# Fitting an antibody to a helix-turn-helix regulator

A surface that mixes arginines, tyrosines and small alanines poses a chemical problem: a binder must cover nonpolar atoms while compensating the charged and polar groups that it takes out of water. Here that surface belongs to a helix-turn-helix transcriptional regulator from Mycobacteriaceae, and the binder is an antibody variable fragment. All structures are computer models, and every effect on binding is predicted from them rather than measured.

Target sequence: MAVPVPLTLETIMSTKDTLTSAEAAEMLGVSPSTLATYRYRGTSPKYTRIGHRTVVYSRRDVERYIKARDAAKAWRDKTR

Starting antibody: VH: EVQLVQSGAEVKKPGASVKVSCKASGYPFIFSNFHWVRQAPGQGLEWIGGINANFGTTFYRRKFQGRVTMTADTSTSTVYMELSSLRSEDTAVYYCARILLSVPDYHVYWGQGTLVTVSS VL: DVQVTQSPSSLSASVGDRVTITCRSSQSIDDDYVKNLLSWYLHKPGKAPQLLIYEASKRASGVPDRFSGSGSGTDFTLTISSLQPEDFATYYCQQAGDGTWTFGQGTKVEIK

Co-folded model of the target and the binder:
């Protein structure tokens, strides 16, 4: 029986639905600074503040946001 | 074009509630963040709160916490602000404002304003 | 919470004057990535507010280049390089927070 290998941060993040701001920004294709601006404007994916300067996102909420963004872009392209 | 059309003027007695509507058009509704701002006679602009239409998340200024409720109705593309336990100092023009999600530029679109008068 | 204070509360000026309005926040946006989420608005009675400047220094679409903004952290400035007749109004700065807005008390710019 193998002893469990300690989980690395990368492994933990890849197996869970919780994303850092940097990971959410990467999924969105924006800089972390742009994503932070969205948070302050109230136009970001839903997030949870877990510390003074630390926020987390659910992968599902980021994917929901991406679907909405892509739909809005498609709508604008059709109505141009 | 992005447009915000607010409900008409209201006259209320102290202690009553008012529900102001803001109908949005010209961009998919759930891709927006909405804000409510008021100006009482002789006073400056005062932010009341906001709502993210995509997630339903609300943000209320502490002064209004417990008296204000903001809601979004996707089926009618309308956001609402309800203010309860009205006082004479709540007499103001109430504006809705809209920030679009997922656009390259920053724009704030405003409704025409709704006069709410609270008098005995 | 965050308090935002403008200076002066009012001023009198003539067409062609250079006007400077300052805005101070009781605390900066506490974020490693974002330092300059301050906006400036022009407001006239009976009209909706008009966005002039966002992110401290970026002019909104359609805003004349006589309007400029500067500053970061807690101290911000709006400058009107040459005041025009349509510029007599009340000006507000507005700082963003986590989905929130905080307006300054306003600066009334009056004709001398």
């Amino acid at each position: 029986m193998a002893v469990p290998v300690p989980l690395t941060l990368e492994t933990i993040m890849s197996t869970k639905d919780t994303l850092t701001s940097a990971e959410a920004a990467e999924m969105l294709g924006v800089s972390p600074s742009t994503l932070a601006t969205y948070r302050y404007r109230g136009t970001s994916p839903k997030y949870t503040r877990i510390g003074h300067r630390t926020v987390v996102y659910s992968r599902r909420d980021v994917e929901r946001y991406i679907k909405a963004r892509d739909a809005a872009k498609a709508w604008r392209d059709k109505t141009r | 074009e992005v447009q915000l059309v607010q409900s008409g003027a209201e006259v209320k007695k102290p202690g009553a509630s008012v529900k102001v509507s803001c109908k949005a058009s010209g961009y998919p509704f759930i891709f927006s963040n909405f804000h409510w701002v008021r100006q009482a006679p002789g006073q400056g602009l005062e932010w009341i709160g906001g709502i993210n239409a995509n997630f339903g998340t609300t943000f209320y200024r502490r002064k209004f916490q417990g008296r204000v409720t903001m809601t979004a109705d996707t089926s009618t593309s309308t956001v609402y602000m309800e203010l309860s336990s009205l006082r004479s100092e709540d007499t103001a023009v109430y504006y809705c404002a809209r920030i679009l999600l997922s656009v390259p530029d920053y724009h704030v679109y405003w409704g025409q304003g709704t006069l709410v008068t609270v008098s005995s | 919470d965050v308090q935002v204070t403008q200076s002066p509360s009012s001023l009198s000026a003539s067409v062609g004057d250079r006007v400077t309005i300052t805005c101070r926040s009781s605390q900066s946006i506490d974020d490693d990535y974002v330092k300059n989420l301050l906006s400036w608005y022009l407001h006239k009675p009976g009209k909706a507010p008009q966005l002039l400047i966002y992110e401290a220094s970026k002019r909104a679409s359609g805003v004349p280049d006589r309007f400029s903004g500067s500053g970061s952290g807690t101290d911000f400035t709006l400058t009107i390089s040459s005041l025009q007749p349509e510029d007599f109004a009340t000006y507000y700065c507005q700082q963003a927070g986590d989905g929130t807005w905080t307006f300054g008390q306003g600066t009334k710019v009056e004709i001398k």

Residues are numbered sequentially along each chain, not by an antibody convention. Each trial makes one replacement in the parent sequence, meaning the best design so far.

1. Changing heavy-chain Ser102 to Phe is expected to give a much stronger binder. In this CDR-H3 position, serine contacts only target Arg69. Phenylalanine lies across target Tyr65, Ala68, Arg69 and Ala72, and its backbone hydrogen-bonds to Arg76. The small alanines probably leave room for a ring to settle against the helix, although the antibody also shifts and exchanges hydrogen bonds elsewhere. This variant becomes the parent sequence.

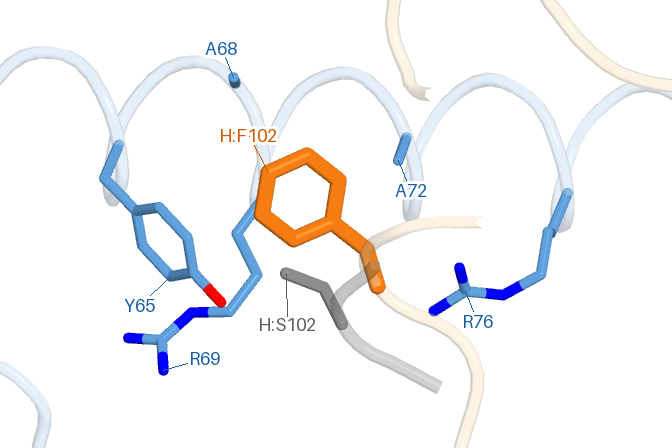
Heavy-chain Ser102 (gray) to Phe (orange), with target Tyr65, Ala68, Arg69, Ala72 and Arg76 in blue. The close-ups each come from a single predicted structure, whose polar contacts are dashed; some don't hold up in repeat predictions, and the text doesn't count them.

2. With light-chain Asp30 to Leu, the antibody is expected to be a weaker binder. The CDR-L1 aspartate rests against target His52, whereas leucine only grazes target Tyr40, His52 and Arg53. Backbone hydrogen bonds from light-chain Tyr33 and Leu37 also disappear. A hydrocarbon seems poorly suited to this polar, basic neighbourhood, and aspartate stays.

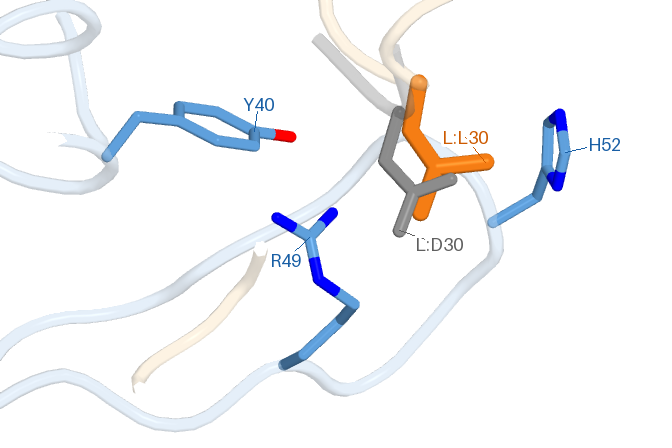
Light-chain Asp30 to Leu, with target Tyr40, Arg49 and His52.

3. Light-chain Asp30 to Ser is expected to make a much weaker binder. Serine hydrogen-bonds to target Tyr40 but gives up the contact with His52. Since both a polar and a nonpolar neutral residue fall short, the negative charge may matter, perhaps through attraction to target Arg53.

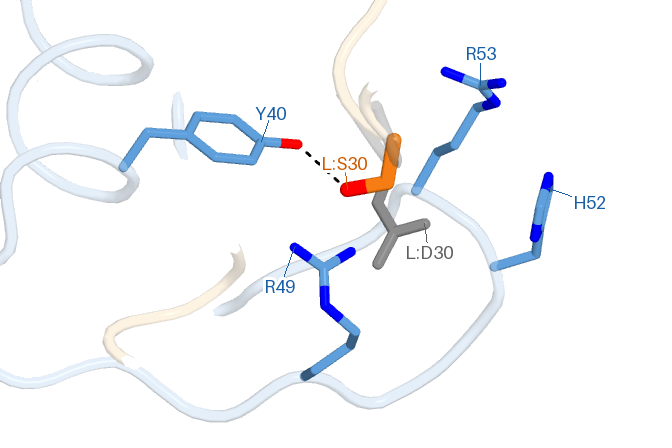
Light-chain Asp30 to Ser, with target Tyr40, Arg49, His52 and Arg53.

4. Taking heavy-chain Phe102 to Gly yields what is expected to be a much weaker binder. Broad coverage of the target helix shrinks to a glancing contact with its Arg69, and the antibody repositions. New contacts from heavy-chain Asn54 and Phe55 apparently cannot make up for the missing ring.

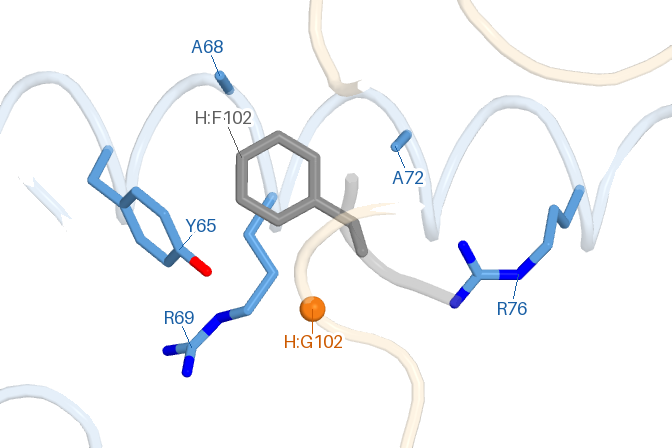
Heavy-chain Phe102 to Gly, beside target Tyr65, Ala68, Arg69, Ala72 and Arg76.

5. The heavy-chain Tyr106 to Glu variant is expected to be a much weaker binder. The CDR-H3 tyrosine lies against target Arg41, and glutamate keeps that contact while adding a salt bridge. However, this arginine already pairs with light-chain Glu55. Another carboxylate may not repay the cost of shedding water, whereas an aromatic ring can cover arginine at less cost. Several light-chain contacts change too.

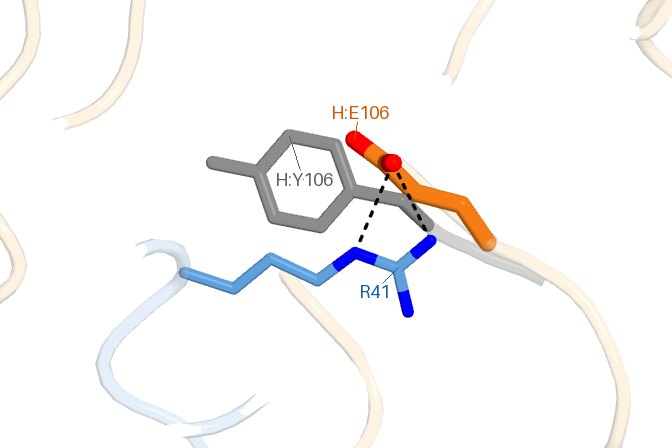
Heavy-chain Tyr106 to Glu, beside target Arg41.

6. After the replacement of light-chain Glu55 to Thr, a much weaker binder is expected. The salt bridge from CDR-L2 to target Arg41 is lost, as the short, neutral threonine scarcely reaches it. Light-chain Asp98 also loses packing against target Tyr47 and Arg49. Together with trial 5, this suggests that the placement of an acid matters as much as its charge.

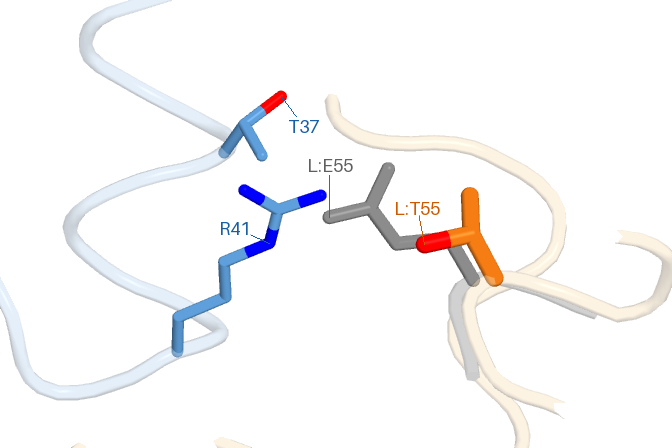
Light-chain Glu55 to Thr, with target Thr37 and Arg41.

7. Heavy-chain Phe31 to Asn is expected to produce a much weaker binder. In the parent sequence, this CDR-H1 ring covers target Ala68, Ala71 and Ala72, whose methyl groups offer an amide no hydrogen bonds. That mismatch is a plausible cause, but the variant cannot be placed reliably on the target, so its contacts are unknown.

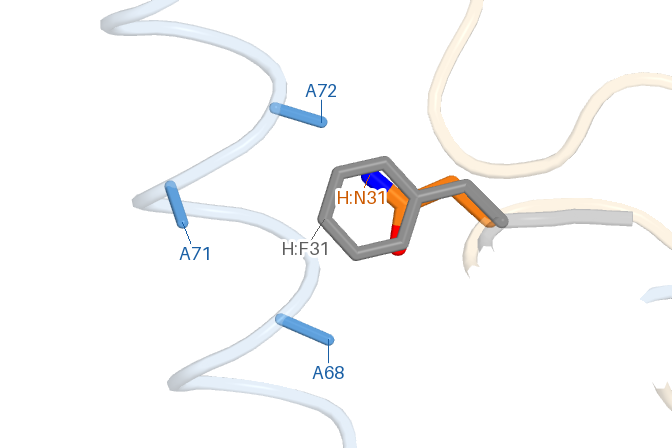
Heavy-chain Phe31 to Asn, with target Ala68, Ala71 and Ala72.

8. Converting heavy-chain Phe102 to Leu is expected to give a much weaker binder. The modelled complex is too uncertain to show what replaces the ring's contacts along the target helix. Hydrophobicity alone appears insufficient here, perhaps because branched leucine lacks the reach and flat face of phenylalanine.

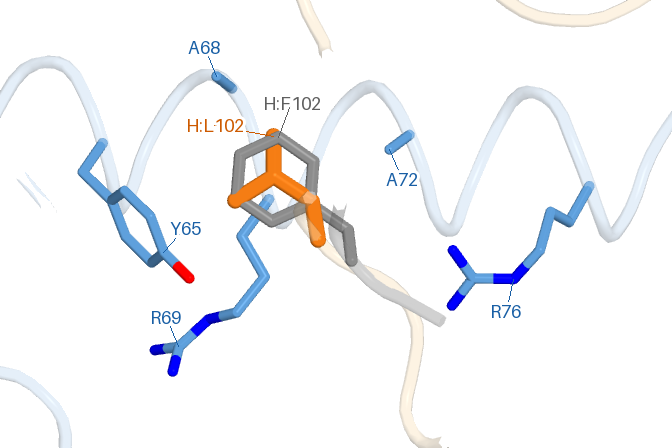
Heavy-chain Phe102 to Leu, with target Tyr65, Ala68, Arg69, Ala72 and Arg76.

9. With light-chain Gly99 to Phe, the antibody is expected to be a stronger binder. The CDR-L3 glycine has no persistent target contact in the parent sequence, while phenylalanine reaches Gly42, Lys46 and Tyr47 in a target loop. Covering this surface seems to outweigh the loss of backbone hydrogen bonds from light-chain Tyr33 and Leu37. The replacement is carried forward.

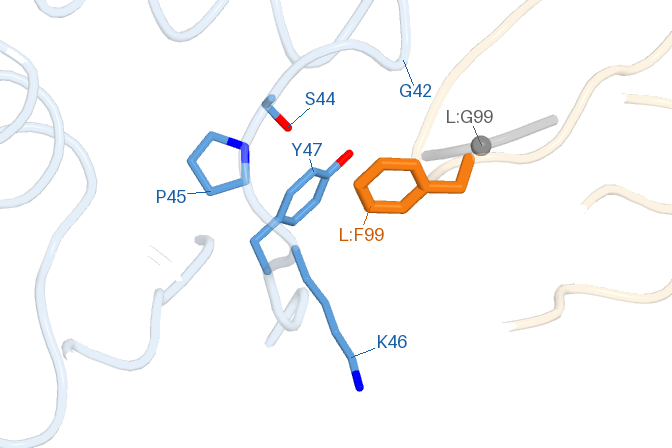
Light-chain Gly99 to Phe, beside target Gly42, Ser44, Pro45, Lys46 and Tyr47.

10. Light-chain Asp98 to Glu is expected to make a much weaker binder. Glutamate retains the salt bridge to target Arg49 and a hydrogen bond to target Tyr47, but loses close packing against the former and a backbone hydrogen bond to the latter. Neighbouring light-chain Phe99 also parts from target Lys46. With charge unchanged, the extra methylene probably disturbs a close fit.

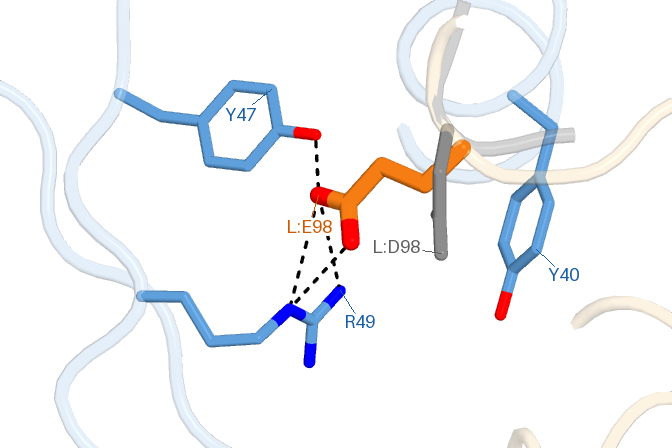
Light-chain Asp98 to Glu, with the old binder overlaid on the new pose near target Tyr40, Tyr47 and Arg49.

11. The heavy-chain Phe102 to Asp variant is expected to be a much weaker binder. Aspartate forms a salt bridge with target Arg76 but leaves the patch formed by Tyr65, Ala68, Arg69 and Ala72. As with serine, glycine and leucine, the simplest reading is that this position favors a broad aromatic surface.

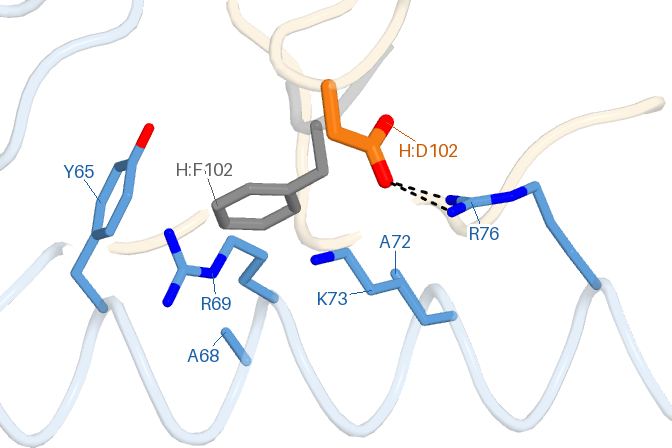
Heavy-chain Phe102 to Asp, with target Tyr65, Ala68, Arg69, Ala72, Lys73 and Arg76.

12. From heavy-chain Ile99 to His, a much weaker binder is expected. The CDR-H3 isoleucine only brushes target Arg41 and Thr43, and histidine meets both more closely. Meanwhile, light-chain Asp30 loses a salt bridge to target Arg53, and light-chain Asp98 loses packing against target Arg49. These losses, or the burial of a polar ring, may outweigh the added contact.

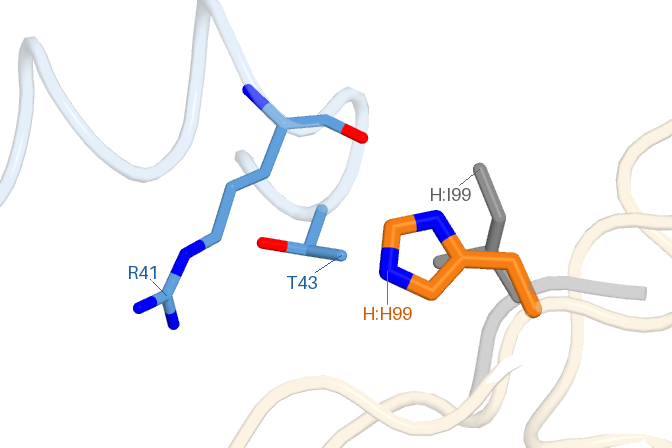
Heavy-chain Ile99 to His, beside target Arg41 and Thr43.

13. Changing heavy-chain Asn54 to Leu is expected to give a stronger binder. The CDR-H2 asparagine has no consistent partner on the target. Leucine rests against target Ala68 and hydrogen-bonds through its backbone to Arg64, while adjacent heavy-chain Phe55 gains contact with target Pro45, Lys46 and Asp61. A nonpolar side chain may thus help seat the whole loop. It joins the parent sequence.

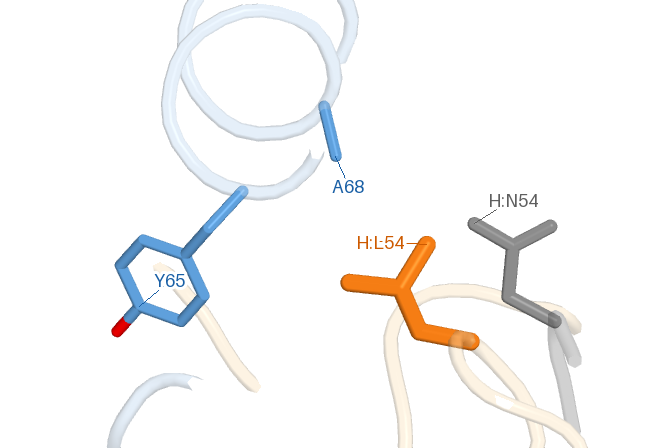
Heavy-chain Asn54 to Leu, with target Tyr65 and Ala68.

14. Heavy-chain Phe31 to Ala is expected to yield a weaker binder. Where the ring spans target Ala68, Ala71 and Ala72, the methyl group only skims Ala72. Contacts rearrange elsewhere, with heavy-chain Pro28 now meeting that same alanine, but the lost nonpolar coverage probably dominates. Phenylalanine is retained.

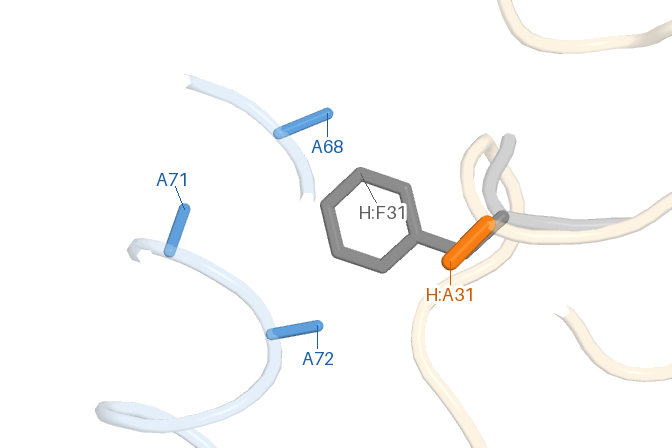
Heavy-chain Phe31 to Ala, with target Ala68, Ala71 and Ala72.

15. With light-chain Tyr33 to Asp, the antibody is expected to be about as strong a binder as the parent sequence. The CDR-L1 tyrosine touches target Ser21 and Pro32, whereas aspartate makes no lasting contact. Those interactions apparently bring little net benefit, though the contacts alone do not show why. The parent sequence is unchanged.

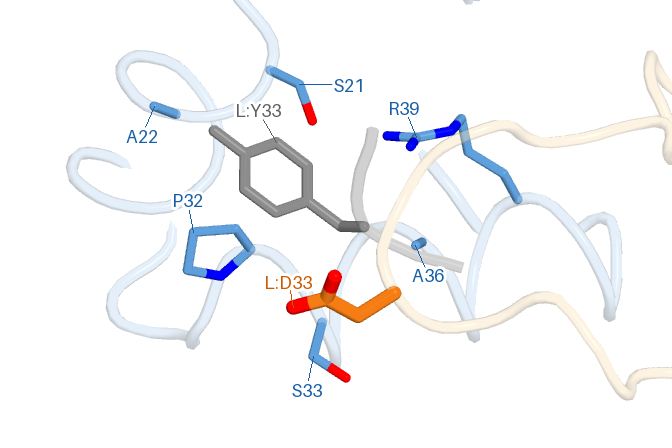
Light-chain Tyr33 to Asp, with target Ser21, Ala22, Pro32, Ser33, Ala36 and Arg39.

The best design of the series combines heavy-chain Ser102 to Phe, light-chain Gly99 to Phe and heavy-chain Asn54 to Leu. It is expected to be a much stronger binder than the starting antibody, and its interface is modelled with confidence.

Final sequence: VH: EVQLVQSGAEVKKPGASVKVSCKASGYPFIFSNFHWVRQAPGQGLEWIGGINALFGTTFYRRKFQGRVTMTADTSTSTVYMELSSLRSEDTAVYYCARILLFVPDYHVYWGQGTLVTVSS VL: DVQVTQSPSSLSASVGDRVTITCRSSQSIDDDYVKNLLSWYLHKPGKAPQLLIYEASKRASGVPDRFSGSGSGTDFTLTISSLQPEDFATYYCQQAGDFTWTFGQGTKVEIK

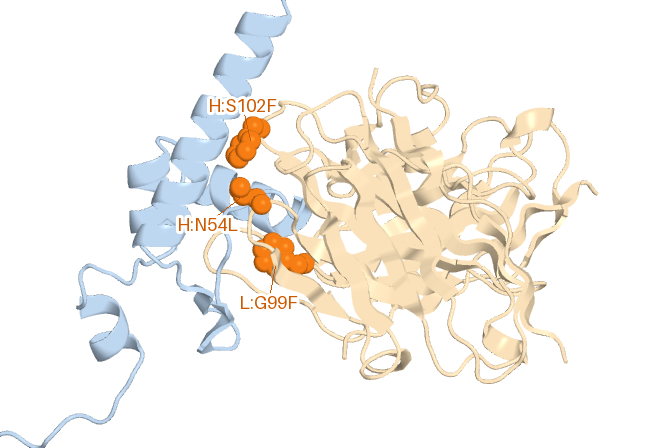
The final complex, with the target pale blue, the antibody pale orange and side chains that differ from the start as orange spheres.

Against this target, the predictions favor nonpolar coverage of the alanine-rich helix face, using phenylalanine at heavy-chain positions 31 and 102 and leucine at 54. They also favor phenylalanine over glycine at light-chain position 99, against the target loop from Gly42 to Tyr47. Around target Arg41, the preferred arrangement is an acid, light-chain Glu55, accompanied by aromatic heavy-chain Tyr106 and aliphatic heavy-chain Ile99. Near target Arg49 and Arg53, short acidic side chains are favored at light-chain positions 98 and 30, while light-chain position 33 appears more tolerant.

The changes to avoid, according to these predictions, are shrinking the rings on the helix, neutralizing light-chain Asp30 or Glu55, lengthening light-chain Asp98, and trading aromatic coverage for an additional salt bridge.